Designing a minibinder against a Zn-dependent protease

Our target is a Zn-dependent protease with an MMP-like domain.

The target sequence, which may be one domain of the protein: MPVRMSDDDFDGLVSDALDTIPAELTDAIDNVVILVEAHNPEAPDILGLYHGVALTSRDHDYGGFLPDTITIYREPILAMCHSREQVVHEVAVTVIHEIAHHFGIDDAWLHANGWG

The starting minibinder: MEEFYNKVLSIYDNQIAALEKAVKSPKLSEELRAELRVVIAEIKYDRELFIRKAKEVKSEPELKRLGRRMLAGPEWQVWYKVLERVAKVLQ

Backbone model:
């Protein structure tokens, strides 16, 4: 039976999930904002998405203040989880996979460390 | 502990500096400028809160948990939307 929770409860579990990410990966998410949305309308089944704006400012007013984001999609994650503990794990996996995809970290490393 | 503490402050300081530059742009409407001023003040308060809470932390794992929770806190849902609107105007 899929787990149910409030949006505030889900946000708390996202924070808990971030606490579980291995130390060697936490430097990769420095200055990356974690956003939560209900789902991605263009791809409703995806669990997360890394969006980076590598802005070389050609306008002196814009100093590159918009951080990279990882968006966590609440609805598909909750639909596949049966406990709060599962949600924490799945969010952590989602974040790690988006980091790995963006930074070119080997899938074999992810599998070997339980993030496959 | 000191290395991670300084990293978190650097993240806040770099963000604040970039936003202080953006808030001065004549391209912003006065309404959007006022919204950005509020975001800057809230981020500054968040930075000061991190400093105060970090004094009570007794271990590096505790400090990392604090830093991650604050840098990825739920307030960013609101702040990011304002920053995105500012970026669109300045691009």

Every structure and outcome here is a computational prediction, and none comes from a laboratory measurement.

We begin with I11R, in helix 1 of the binder, and this variant ranks far higher than the starting design. The isoleucine rests against D30 in a target loop, whereas the arginine lies against the neighboring N31. Things also shift in binder helix 3: R68 gives up its salt bridge to target D30, while L71 settles against target N31 and V33 and forms a backbone-to-backbone hydrogen bond with target I34. The gain may owe as much to this closer fit along the target's strand as to the arginine itself. I11R becomes our reference, the best design so far, on which new variants are built and against which they are judged.

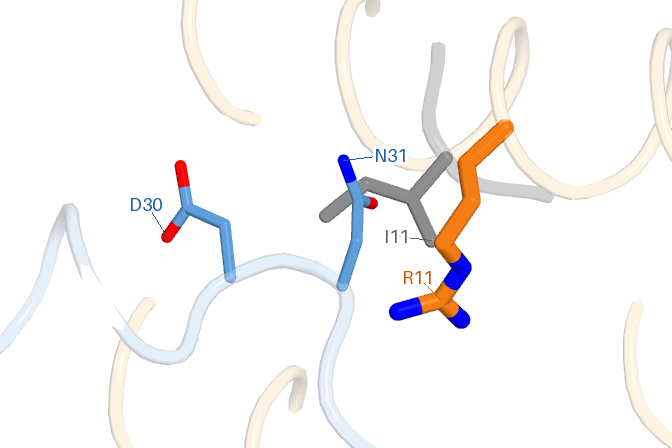
I11R beside target D30 and N31, with the old side chain in gray, the new one in orange and target residues in blue. Throughout, dashed lines are the polar contacts of just the one model drawn; the description keeps to bonds found in a majority of the models.

Next comes F4Y, also in helix 1, which is predicted to weaken binding. The phenylalanine only grazes target D30, while the tyrosine lies against target T26 and D30 and hydrogen bonds to the aspartate. However, binder L71 loses its hold on target N31, V33 and I34. That loss plausibly outweighs the local gain, and we keep F4.

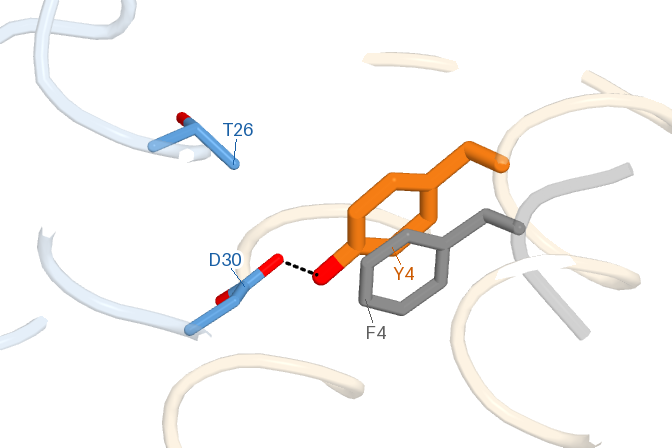
F4Y with target T26 and D30.

With R69H, in helix 3, the modelled interface improves. The arginine hydrogen bonds to S15 and forms a salt bridge with D19, both on a target helix; the shorter histidine simply hydrogen bonds to D19. Nearby, binder K64 gains a salt bridge to target D27, and binder R68 moves off target I29. A more compact side chain may let helix 3 sit more comfortably against this acidic surface. R69H joins I11R in the reference.

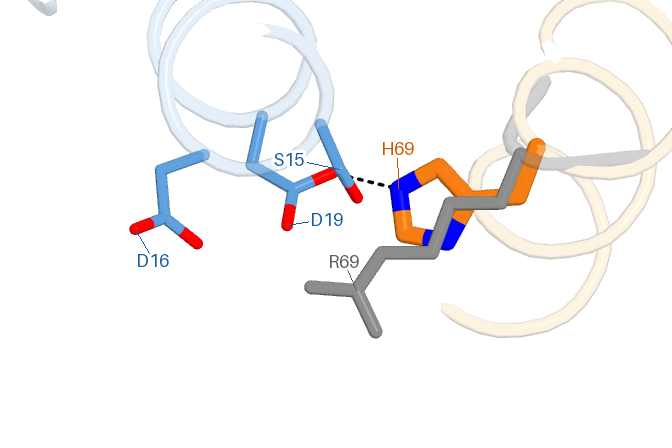
R69H near target S15, D16 and D19.

Back in helix 1, A18G leaves the ranking about where it was. The alanine's methyl group touches target F65, and glycine, with no side chain, only brushes target G63 and F65. This small contact seems dispensable, but removing it brings no benefit, so A18 stays.

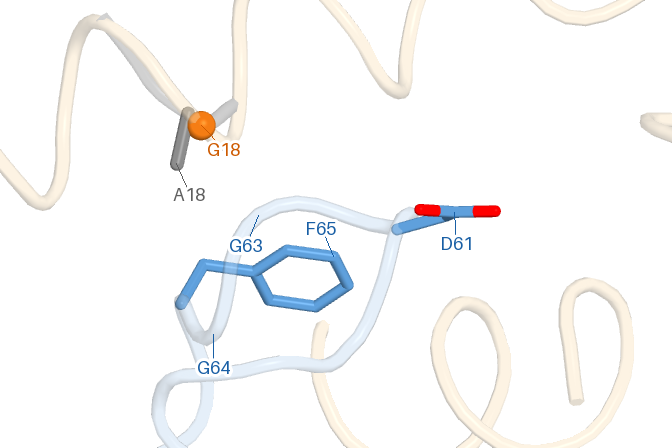
A18G alongside target D61, G63, G64 and F65.

R11L ranks about level with the reference. In the current model, the arginine lies against target N31 and also donates a hydrogen bond to the backbone of target D30. Leucine keeps the N31 contact but cannot make that bond. This suggests that neither the bond nor the positive charge is essential here. We retain the arginine.

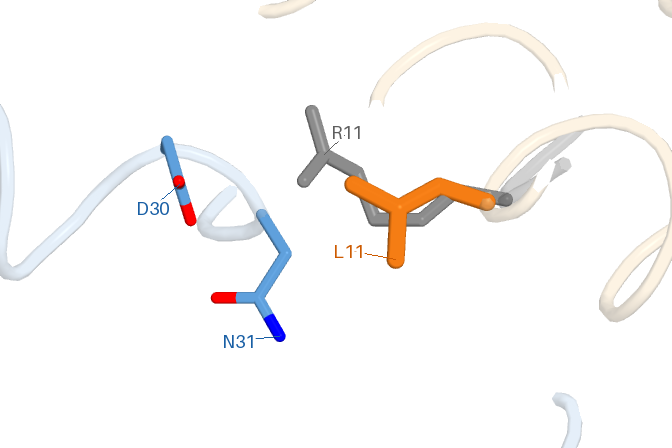
R11L next to target D30 and N31.

Histidine at the same position, R11H, makes no appreciable difference to predicted binding. In place of the arginine's bond to the backbone, the ring forms its own hydrogen bond with target D30 and rests on both D30 and N31. Binder K7 and H69 pick up packing against target D30 and S15, respectively, while binder Q77 loses its packing against target V36. The exchanges appear to balance, and the reference stands.

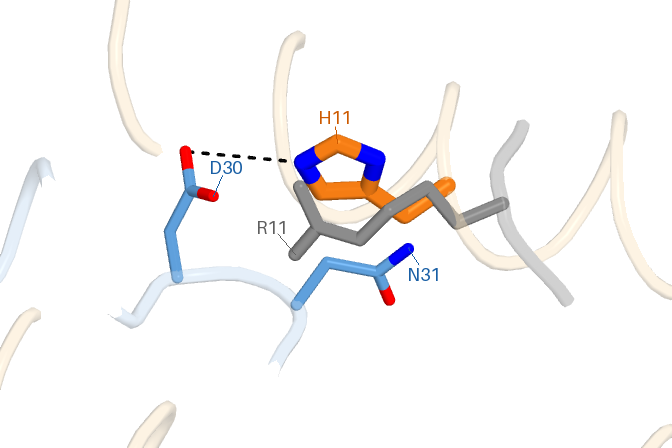
R11H with target D30 and N31.

R11I restores the starting residue, and the variant ranks lower. Isoleucine touches target N31 and lacks the arginine's bond to the D30 backbone, but the same is true of leucine, so the contacts do not explain the drop. One possibility is shape. Unlike arginine, leucine and histidine, isoleucine branches at the beta carbon, right beside the backbone, which restricts how it can fit in a helix. R11 stays.

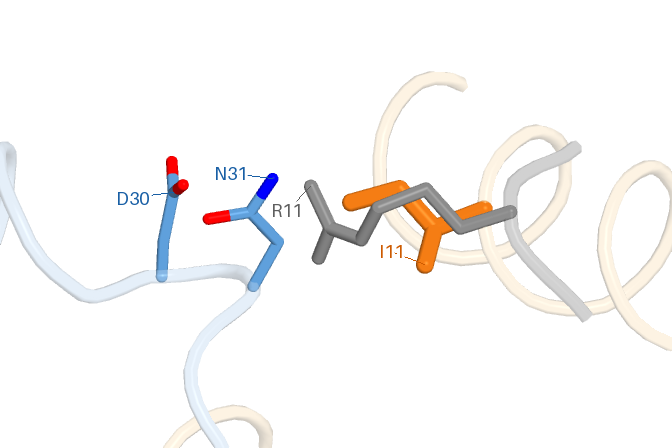
R11I beside target D30 and N31.

In the loop after helix 1, S25N has essentially no effect on the ranking. Neither serine nor asparagine makes a lasting contact with the target, which fits a neutral result. Binder L90 slips away from target Y62 at no evident cost. We leave this mutation behind.

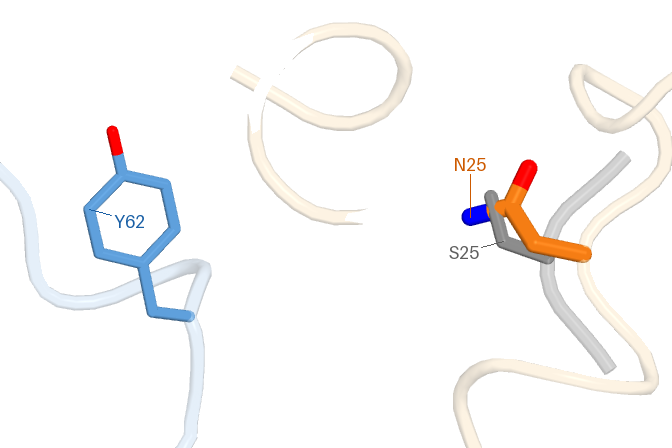
S25N shown with target Y62.

Now take G67N, in helix 3, which is predicted to strengthen binding. The glycine has no consistent contact with the target, while the asparagine's amide reaches the backbone of target D30 and hydrogen bonds to it. Binder F4 also comes to rest on D30, and binder R68 on target L18. The likely benefit is that an unused position now ties helix 3 to the target loop. We carry G67N forward, together with I11R and R69H.

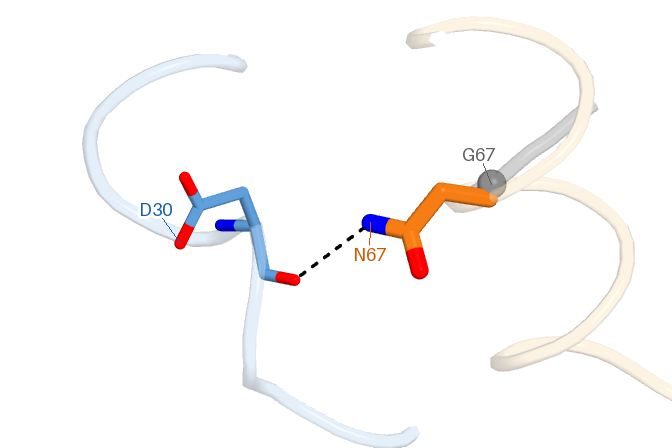
G67N next to target D30.

In helix 4, L83M ranks much the same as the reference. Both leucine and methionine rest against target F65, and binder A87 picks up a contact with target L66. One nonpolar side chain seems to stand in for another of similar size, and we stay with L83.

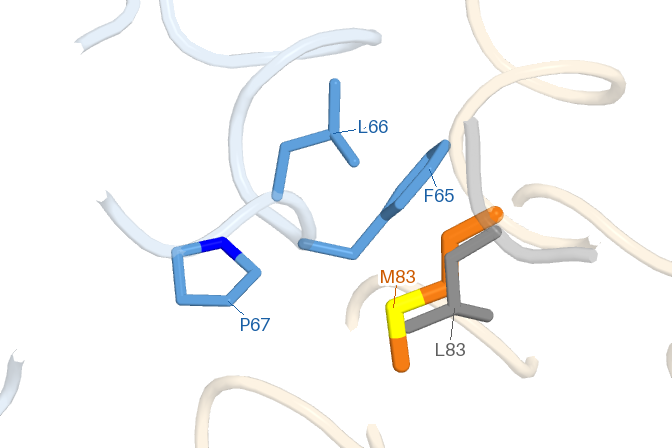
L83M near target F65, L66 and P67.

When we revisit position 67 with N67D, the modelled interface deteriorates. Aspartate is close to asparagine in shape, but its charged side chain cannot donate a hydrogen bond, and the link to the target D30 backbone disappears. Binder R11 trades its own bond to that backbone for a salt bridge with D30, and binder H69 gains a hydrogen bond to target S15, while binder F4 and R68 lose the packing they acquired with G67N. The missing donor and a negative charge near D30 probably both contribute. We keep N67.

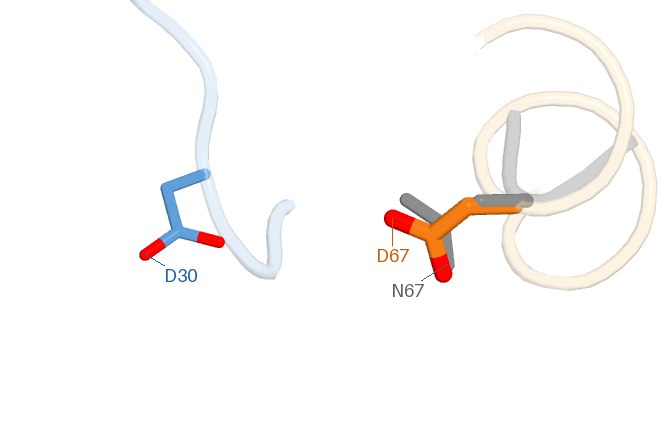
N67D next to target D30.

One turn along helix 3, L71I ranks worse than the reference. Leucine spreads across target N31, V32 and V33. Isoleucine preserves the main-chain hydrogen bond to target I34 and the contact with N31, but no longer reaches the valines, and binder R68 leaves target L18. Since these side chains are isomers, the result points to shape, with leucine's more distant branch fitting this surface better. The leucine remains.

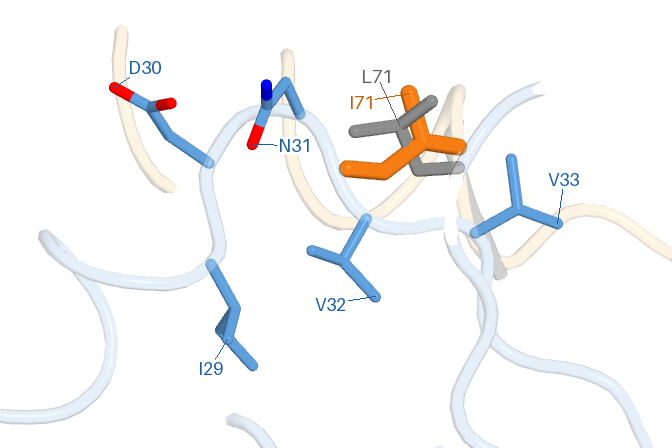
L71I among target I29, D30, N31, V32 and V33.

Moving to helix 4, Q77K ranks about the same. Glutamine lies against L35 and V36 on the target strand and hydrogen bonds to the V36 backbone. Lysine exchanges all of this for a salt bridge with target E37. Elsewhere, binder K21 pairs with target D61, and binder R68 loses touch with target L18. The new charge pairs may compensate for what is lost, but with no net gain we stay with Q77.

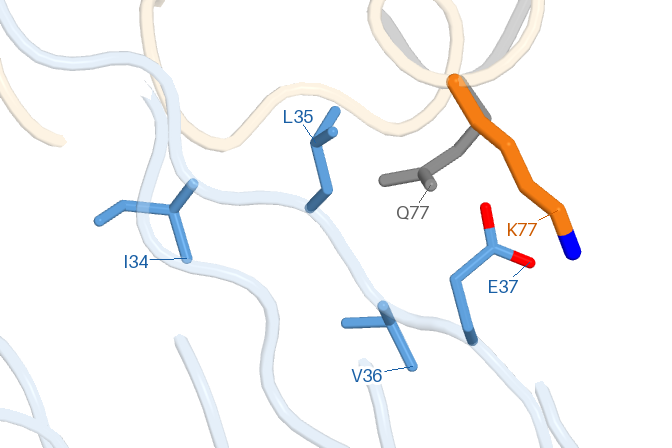
Q77K along target I34, L35, V36 and E37.

With L19M, in helix 1, predicted binding holds steady. Leucine and methionine both lean on target F65, and binder Q15 and K21 add packing against target F65 and D61, respectively. The aromatic ring seems to accept either hydrophobic partner, and the reference keeps its leucine.

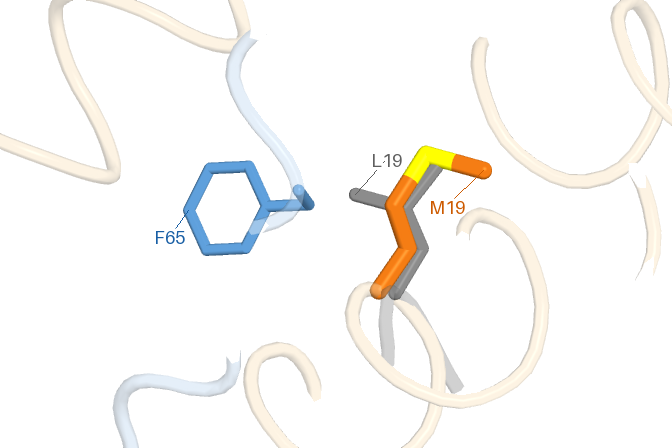
L19M beside target F65.

W76F, in helix 4, is predicted to weaken binding. Tryptophan spans V33 on the target strand and P67 in a target loop, whereas phenylalanine reaches only V33. Binder Q15 gains packing against target F65, evidently without making up the difference. The larger indole ring is probably useful because it bridges these separate parts of the target, so W76 is retained.

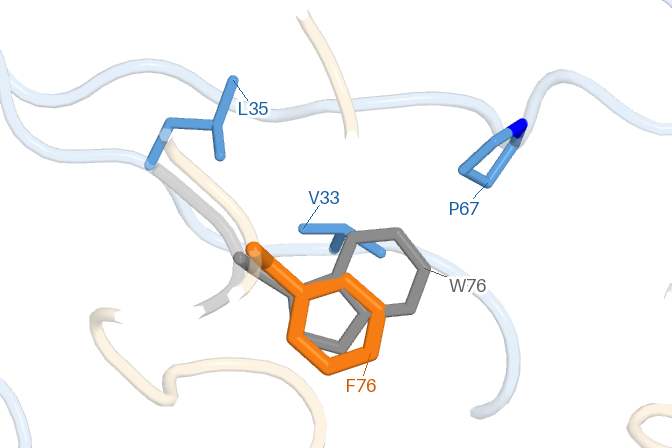
W76F with target V33, L35 and P67.

Returning to helix 3, we find that L71V ranks lower. The backbone hydrogen bond to target I34 survives, but valine loses the leucine's packing against target N31, V32 and V33. Binder R68 also comes off target L18, although binder Q15 and K21 gain contact with target F65 and D61. Taken with L71I, this suggests that the backbone bond alone is not enough and that the side chain needs leucine's reach. We again keep L71.

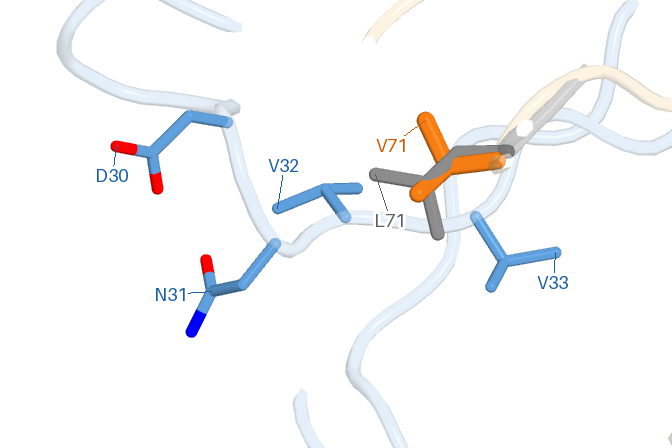
L71V near target D30, N31, V32 and V33.

With K7R, in helix 1, the modelled interface neither improves nor deteriorates noticeably. Lysine forms a salt bridge with target D30, while arginine, despite having the same charge, finds no stable partner. Binder A18 gains a contact with target G63. The salt bridge may matter little, perhaps because other binder residues already engage D30. The mutation is not adopted.

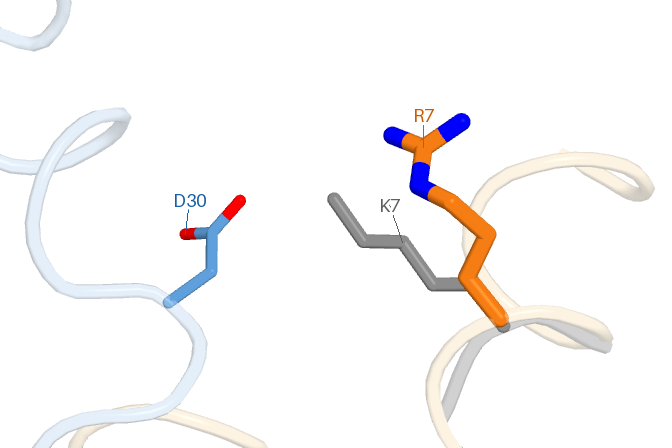
K7R shown with target D30.

L90V, near the end of helix 4, ranks on a par with the reference. Leucine touches target F65, and valine touches target D61 and Y62 as well, while binder H69 adds a hydrogen bond to target S15. Touching more of the target does not by itself lift a design's ranking, and L90 stays.

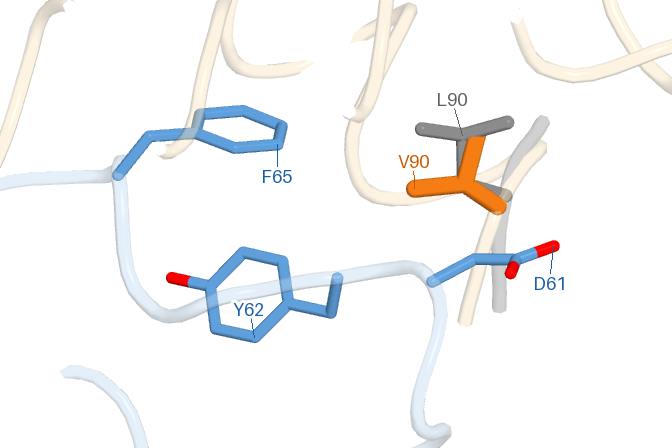
L90V alongside target D61, Y62 and F65.

R68Q, in helix 3, ranks worse. Arginine lies against target L18 and T26 and forms a salt bridge with target D19. The shorter, neutral glutamine keeps only the L18 contact, and a new hydrogen bond from binder R65 to the D19 backbone does not appear to compensate. Both length and positive charge probably suit this site, though this mutation cannot separate them. We keep R68.

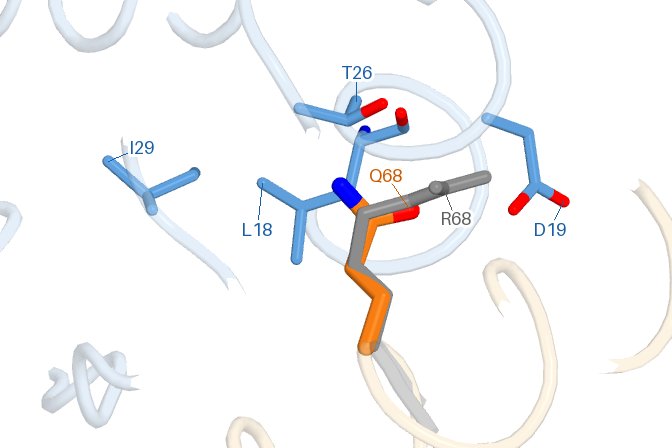
R68Q near target L18, D19, T26 and I29.

The best design overall therefore carries I11R, G67N and R69H. It ranks far higher than the starting design, and its interface is predicted with confidence.

Its sequence: MEEFYNKVLSRYDNQIAALEKAVKSPKLSEELRAELRVVIAEIKYDRELFIRKAKEVKSEPELKRLNRHMLAGPEWQVWYKVLERVAKVLQ

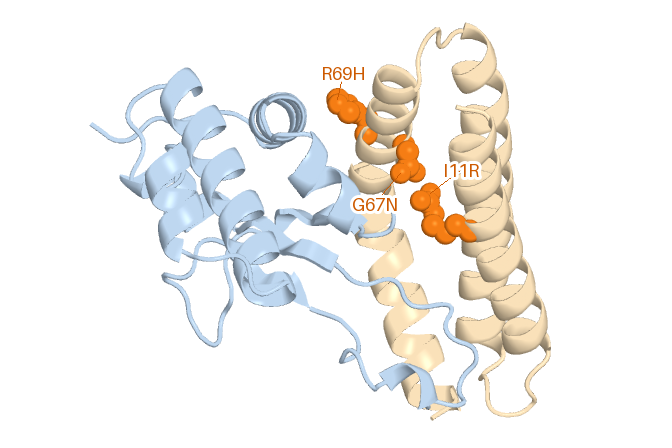
The whole final complex, with the target in pale blue, the binder in pale orange and the side chains that differ from the start as orange spheres.

So what does this target want from a binder? The predictions favor a close hydrophobic fit along the target's strand from V33 to V36. Binder L71 provides both packing and a backbone hydrogen bond there, and the large ring of binder W76 bridges to target P67. Binder Y80 lies against target L35, L66, P67 and T69, though no variant tests it. Around target F65, nonpolar residues from helices 1 and 4 form a more forgiving patch, where modest changes at binder positions 18, 19, 83 and 90 are neutral.

On the target's acidic side, the predictions favor hydrogen bond donors and well-placed positive charge: binder N67 for the backbone of target D30, and binder R68 and H69 for target D19. Positive charge is not preferred everywhere, since histidine outranks arginine at binder position 69, and arginine, leucine and histidine serve about equally at 11.

The models argue against beta-branched residues such as isoleucine at binder positions 11 and 71, aspartate at 67, glutamine at 68 and a smaller ring at 76. They also disfavor tyrosine at 4, where a new local hydrogen bond comes with the loss of L71's hold on the target strand.